Side-chain changes in a minibinder against an Alteromonadales exonuclease domain

This site on an exonuclease domain-containing protein from Alteromonadales mixes greasy side chains with acidic groups and exposed loop backbone. A binder has to cover the nonpolar surface without stranding polar groups that would otherwise bond to water. All structures and binding effects here were computed, not measured.

Target sequence: MKIFDPRFYGNLNSSNFDVTGKLITIDIESSGISKNGYPIEVGWYSKDSTGSFLIKPEPDWLENGFWCKYAESHVHGITKKMLLRKGIDVVSAANMLNEVLGDSVVVCDVVEFDGTWLTQLFAKANVNPSFKLIGHIELIDFKKRTGCHLIKSFSELQNTVNKTHRAQDDAKQLHENMLKVTEHIA

Starting binder: MSLKDIEEILLVNYKEFVKKNGDSSIDKFIDYFMKFGFNDEKEQKRTKKLIKSIFKKIKKERK

Predicted starting complex, target first:
Amino acid sequence: MKIFDPRFYGNLNSSNFDVTGKLITIDIESSGISKNGYPIEVGWYSKDSTGSFLIKPEPDWLENGFWCKYAESHVHGITKKMLLRKGIDVVSAANMLNEVLGDSVVVCDVVEFDGTWLTQLFAKANVNPSFKLIGHIELIDFKKRTGCHLIKSFSELQNTVNKTHRAQDDAKQLHENMLKVTEHIA
Amino acid sequence: MSLKDIEEILLVNYKEFVKKNGDSSIDKFIDYFMKFGFNDEKEQKRTKKLIKSIFKKIKKERK
Repeated sequence: MKIFDPRFYGNLNSSNFDVTGKLITIDIESSGISKNGYPIEVGWYSKDSTGSFLIKPEPDWLENGFWCKYAESHVHGITKKMLLRKGIDVVSAANMLNEVLGDSVVVCDVVEFDGTWLTQLFAKANVNPSFKLIGHIELIDFKKRTGCHLIKSFSELQNTVNKTHRAQDDAKQLHENMLKVTEHIA
Repeated sequence: MSLKDIEEILLVNYKEFVKKNGDSSIDKFIDYFMKFGFNDEKEQKRTKKLIKSIFKKIKKERK
């Protein structure tokens, strides 16, 4: 049996997560927030690696999927034409993420949605994710339990200056915000 | 997508749901949105709880 959901459902602790390790963030854009939505872009950011790709829609996503014009116009700025022209297939996308992320723990903003979109990608590709996914809330909570002091509220660090956000830029912003939230006092 | 982007899109989708169906029930919209979830029961419950909290926040801010 294959498990396509990368989300980590256990309890983070020092034996399964290194709070001092490399922080890797990820962001997913989708065609729309709906049961028939599908992932259209992935972006990641870490100190040593950053990148993004568009995802070529599978035929059934194009035929039966939901495309939200509000999301296109006000959130991501990605068109179906861009996906068809520049997108990579789902197998290549899943394999690239496994190669880039390895067996790391990766952080996203809203795990309920980012996790669903990643699950859709990996399920369509029929590839098991090699990494684990947590939300920023899970990381903040773990940092508090392991001696980090909160120095900023995460909500105070978020800003909406740009109307249209792409996944790589959003992953980078999340990465910067997560670094600013805590300070480890020796 | 950020949490704020998700909140904006959910509100737009809700308003379209109300216009199309003539029914302003947030619970019916959430049930409609969650009806075709494919994940296990724990995941669906967590996601539904998040969406309910988003609409509670939106309702409070509109007062």

The binder had 63 residues and three helices. Each variant was made from, and compared with, the best design up to that point, called the parent sequence. Mutations always refer to the binder.

1. Predicted binding after F36Q+L50I deteriorated sharply. Binder L50, in helix 3, had rested against target E112 and F113, whereas isoleucine only grazed V110, E112 and I137. In the loop after helix 2, Q36 replaced a faint contact with target K35 with a backbone hydrogen bond. Branching closer to the backbone may have kept I50 from reaching F113, but either mutation could have been responsible. The parent sequence was kept.

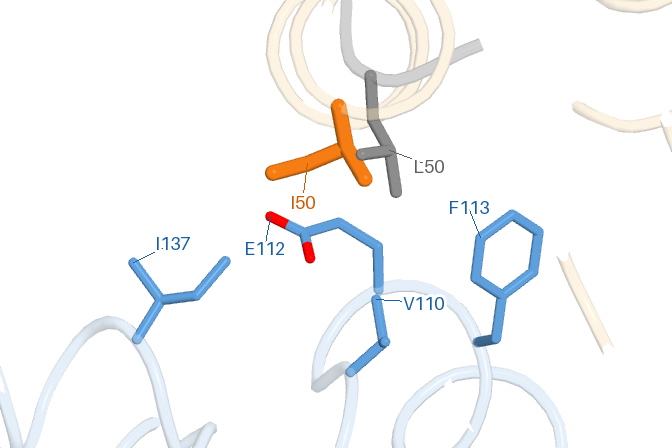
L50I beside target V110, E112, F113 and I137, with the old side chain gray, the new one orange and target residues blue. Dashes in these pictures mark polar contacts in a single prediction; some don't hold up in repeat predictions, and the text doesn't count them.

2. For I9V+E43K, the predicted change in binding was an increase. In helix 1, the smaller V9 kept target I33 and Y70 but let go of A71 and V75. In helix 3, K43 traded a salt bridge to target R7 for one to target D5, relieving one like-charge pairing while creating another. The backbone of binder Y32 and F33 also gained hydrogen bonds to target K35, and F33 moved from target I33 to F66. That better engagement of helix 2 may have helped, though neither mutation could be credited alone. Both were carried forward.

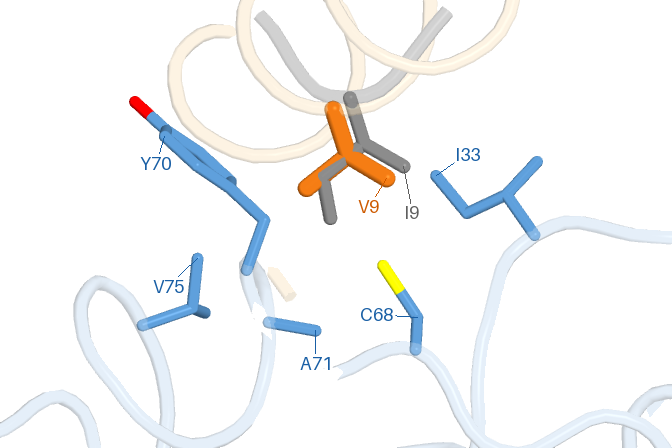
I9V with target I33, Y70, A71 and V75.

3. I6L was worth a look, because it was predicted to impair binding severely. This helix 1 position lay against target I33, V110 and F113, and leucine touched the same residues. However, binder M1 lost its backbone hydrogen bond with target I28 and its packing against W117. Moving the side-chain branch plausibly disturbed the seating of the N-terminus, and new contacts from binder F36 and R46 did not compensate. Isoleucine stayed.

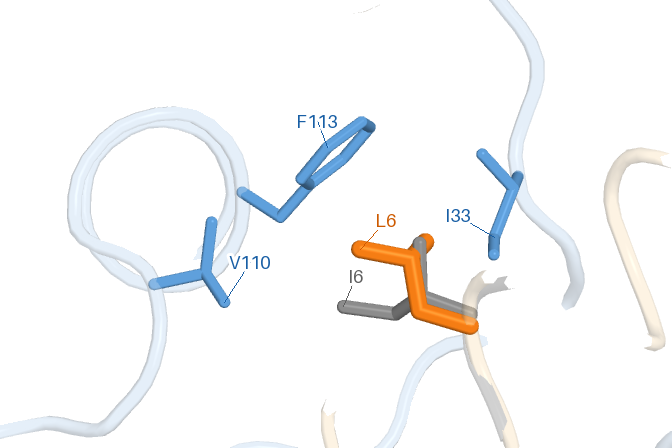
I6L among target I33, V110 and F113.

4. Modelled binding after D5L+I51M fell steeply. Binder D5, in helix 1, had hydrogen-bonded to target H165 while sitting near the like-charged D170. Leucine removed both the bond and the repulsion, but still touched V75 and H165. In helix 3, M51 barely reached target F113, against which I51 had packed. Binder M1 also lost target I33 and W117, and Y32 lost its bond to target K35. This variant could not separate the mutations, and both were dropped.

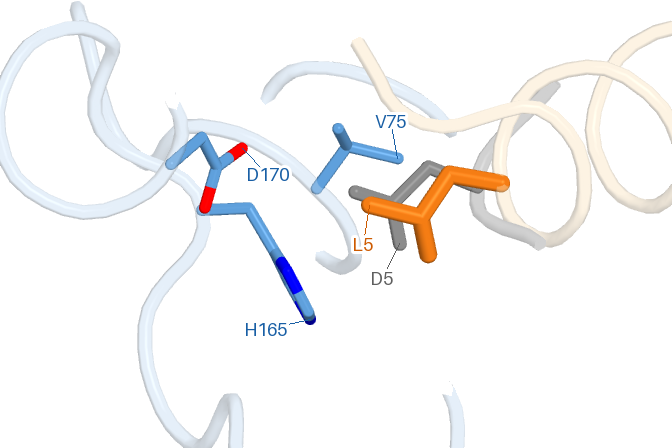
D5L near target V75, H165 and D170.

5. For F38Q, the computed change in binding was essentially none. The binder's loop phenylalanine had lain against target T119 and Q120, while glutamine hydrogen-bonded to T116. On this fairly polar stretch of helix, a hydrogen bond apparently made up for the lost ring packing. With no clear gain, F38 remained.

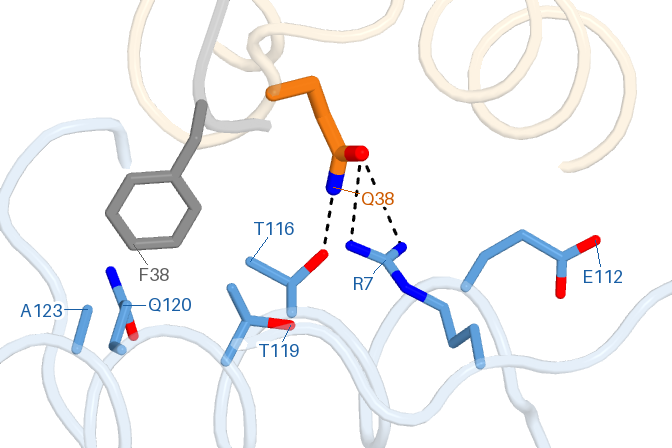
F38Q alongside target T116, T119, Q120 and A123.

6. M34I deserved a look, because it was predicted to improve binding. Binder M34, in helix 2, had touched target I33 and S34, while isoleucine packed only against I33. The contacts did not explain the gain, although a less flexible hydrophobic side chain may cost less to order on binding. M34I joined the parent sequence.

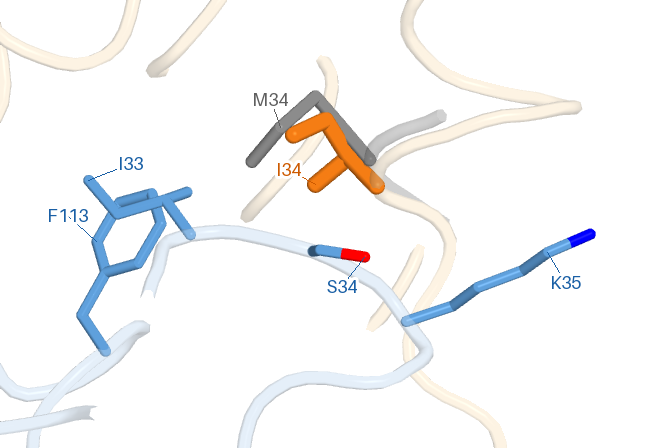
M34I next to target I33, S34 and K35.

7. Predicted binding after I51M alone deteriorated badly. Methionine again made only glancing contact with target F113. Binder Y32 and F33 also lost their backbone bonds to target K35, and F33 shifted from target F66 back to I33. The compact isoleucine seemed to support a fit extending beyond its own contact. This mutation could therefore have accounted for much of the loss in variant 4, although the parent sequence differed. I51 was retained.

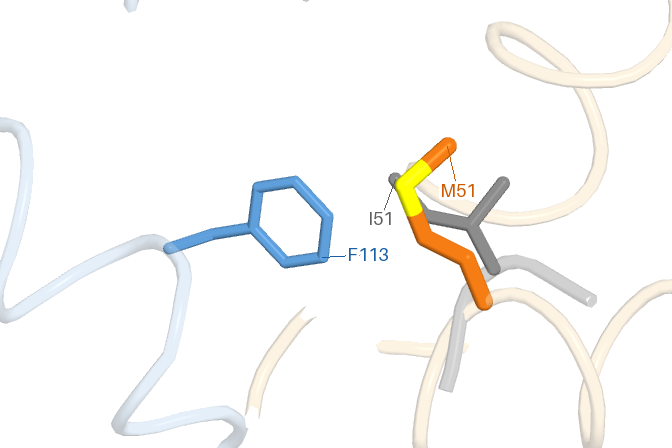
I51M opposite target F113.

8. For L10F+F38Y, the predicted change was a large decrease in binding. In helix 1, F10 kept leucine's contact with target I33 and added F113. Y38 exchanged packing on target T119, Q120 and A123 for hydrogen bonds to T116 and the E112 backbone. Meanwhile, binder V9 lost target Y70, and Y32 and F33 lost their bonds to target K35. The added bulk may have displaced these neighbors. Polarity at position 38 was an unlikely explanation by itself, since glutamine had been tolerated. Neither mutation was kept.

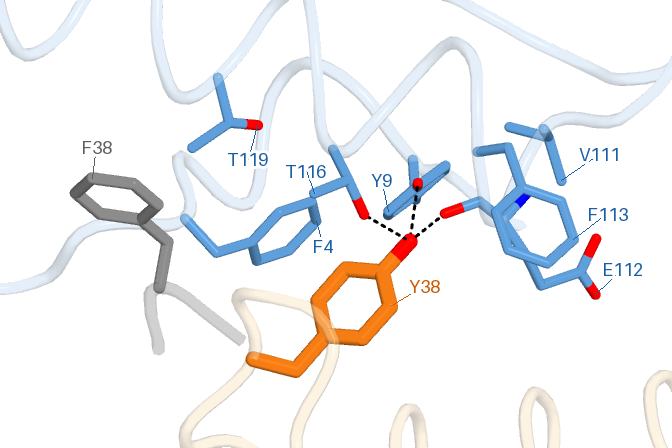
F38Y with target E112, F113, T116 and T119.

9. S2N merited a look, because it improved modelled binding. Serine, in the binder's N-terminal loop, had just brushed target D109, and asparagine also brushed V161 and H165. Those light contacts explained little, but neighboring M1 gained a backbone hydrogen bond to target E29. Asparagine may have helped position the terminus against that strand. S2N was carried forward.

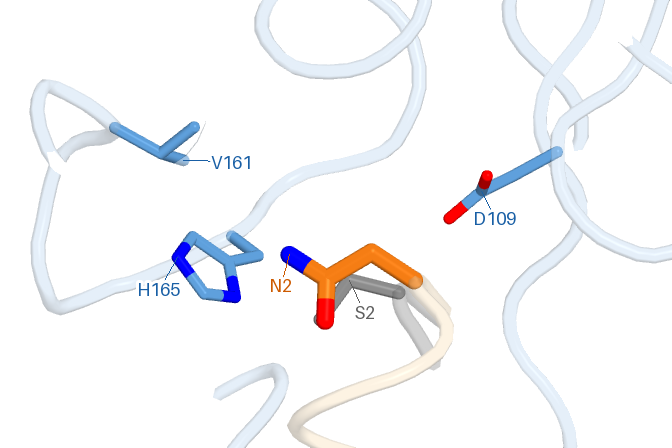
S2N near target D109, V161 and H165.

10. Predicted binding after F33W+R46E weakened. In helix 2, W33 preserved phenylalanine's contacts with target S34, K35 and F66 and added a hydrogen bond to the target I33 backbone. In helix 3, R46 had formed salt bridges with target E112 and E138, whereas glutamate found no lasting partner. Putting an acid beside those acids was the likelier cause, although neither mutation was tested alone. The parent sequence stood.

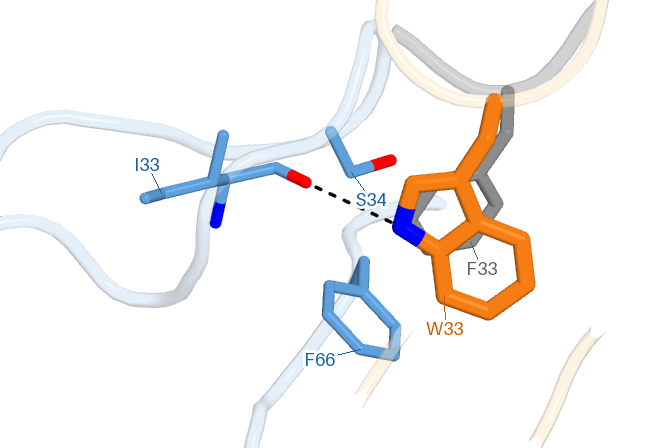
F33W beside target I33, S34 and F66.

11. For I6M, the computed change in binding was a decrease. Methionine still met target I33, V110 and F113, but binder M1 lost target I33 and W117, and binder G37 lost its backbone bond to T116. Some new packing appeared elsewhere without offsetting this. As with leucine, the same immediate partners seemed to conceal a poorer overall fit, and I6 stayed.

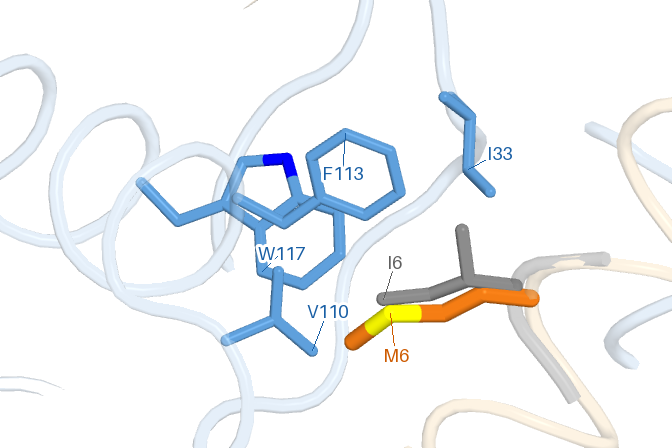
I6M with target I33, V110, F113 and W117.

12. D5K was worth a look, because it left predicted binding about where it was. Lysine kept target V75, removed the like-charge pairing with D170, and hydrogen-bonded to the H74 backbone instead of H165. Binder E8 also gained a bond to target Y70. Tolerance of either charge suggested that the H165 bond was replaceable. D5 was left in place.

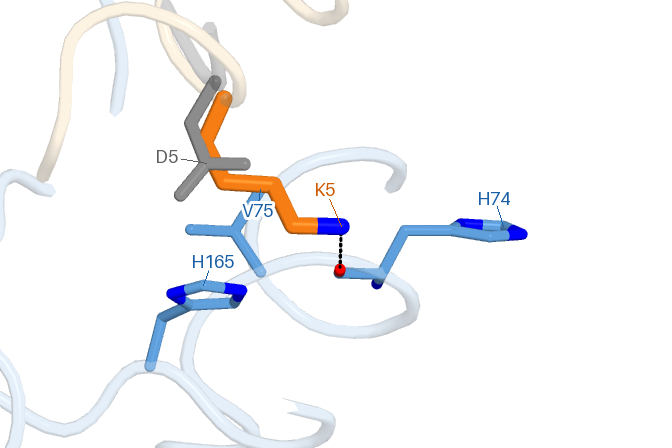
D5K near target H74, V75 and H165.

13. Modelled binding after T47I+I51V declined. Both positions lay in helix 3. I47 packed against target E112 as threonine had, while the shorter V51 scarcely reached F113. The binder loop also loosened, with F36 losing target W117, G37 losing T116 and F38 losing A123. The weakened F113 contact echoed I51M, but T47I could have contributed. Both were discarded.

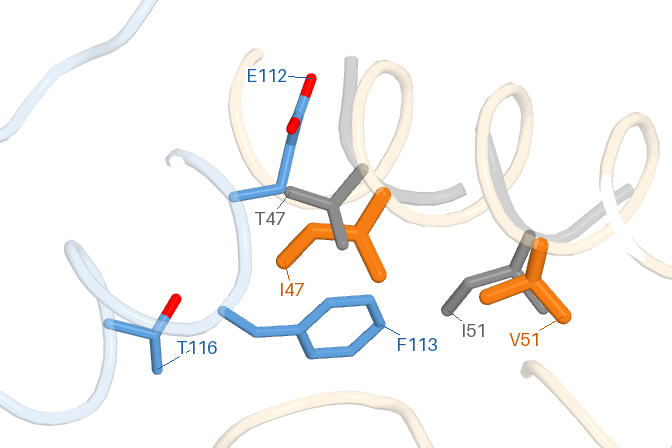
T47I+I51V facing target E112, F113 and T116.

14. For I6V, the predicted change in binding was a decrease. Valine kept target I33 and F113 but lost V110, and binder M1 lost its contacts with target I28, I33 and W117. Every replacement at position 6 had now separated M1 from W117, suggesting that isoleucine's length and branching together helped seat the terminus. The parent sequence was unchanged.

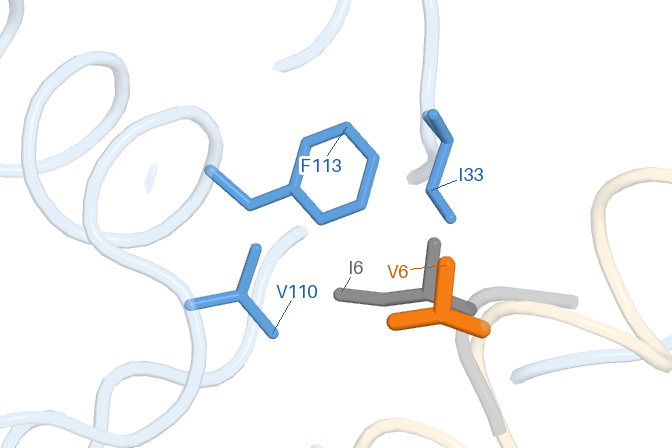
I6V among target I33, V110 and F113.

15. I34Y+R46L deserved a look, because it was predicted to impair binding greatly. Binder I34 had packed against target I33 and formed a backbone bond with K35, but tyrosine only skimmed K35. L46 lost the salt bridges to target E112 and E138 and held no stable contact. Binder Y32 and F36 also lost contacts with the target's 33–35 loop. Both a bulky ring and a missing positive charge were plausible causes, and neither mutation was kept.

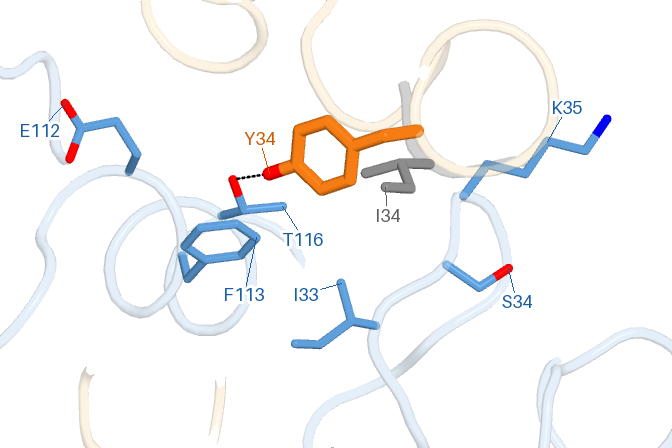
I34Y with target I33, S34, K35 and F113.

The best design came from variant 9 and carried S2N+I9V+M34I+E43K. It had a confidently modelled interface and was predicted to bind far better than the starting binder.

Final binder: MNLKDIEEVLLVNYKEFVKKNGDSSIDKFIDYFIKFGFNDEKKQKRTKKLIKSIFKKIKKERK

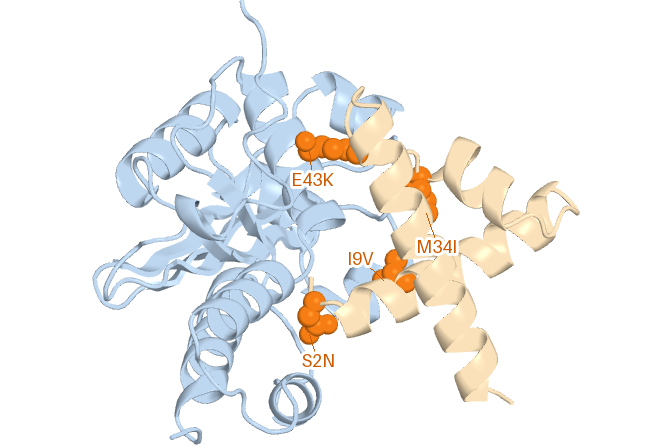
The final complex, with the target pale blue, the binder pale orange and side chains that differ from the start as orange spheres.

For this target, the predictions favored closely fitted aliphatic side chains around target I33, V110 and F113, especially isoleucine at binder positions 6, 34 and 51, with L50 also covering F113. They favored M1 seated against target D27–E29 and W117, asparagine beside it, and the backbone of binder residues 32–34 bonded to target K35. Arginine at 46 suited target E112 and E138, and V9 and K43 were favored as a pair. Position 5 accepted aspartate or lysine, and position 38 phenylalanine or glutamine. The predictions argued against reshaping I6 or I51 and, less directly because those mutations came in pairs, against removing the positive charge at 46 or adding aromatic bulk at 10 or 34.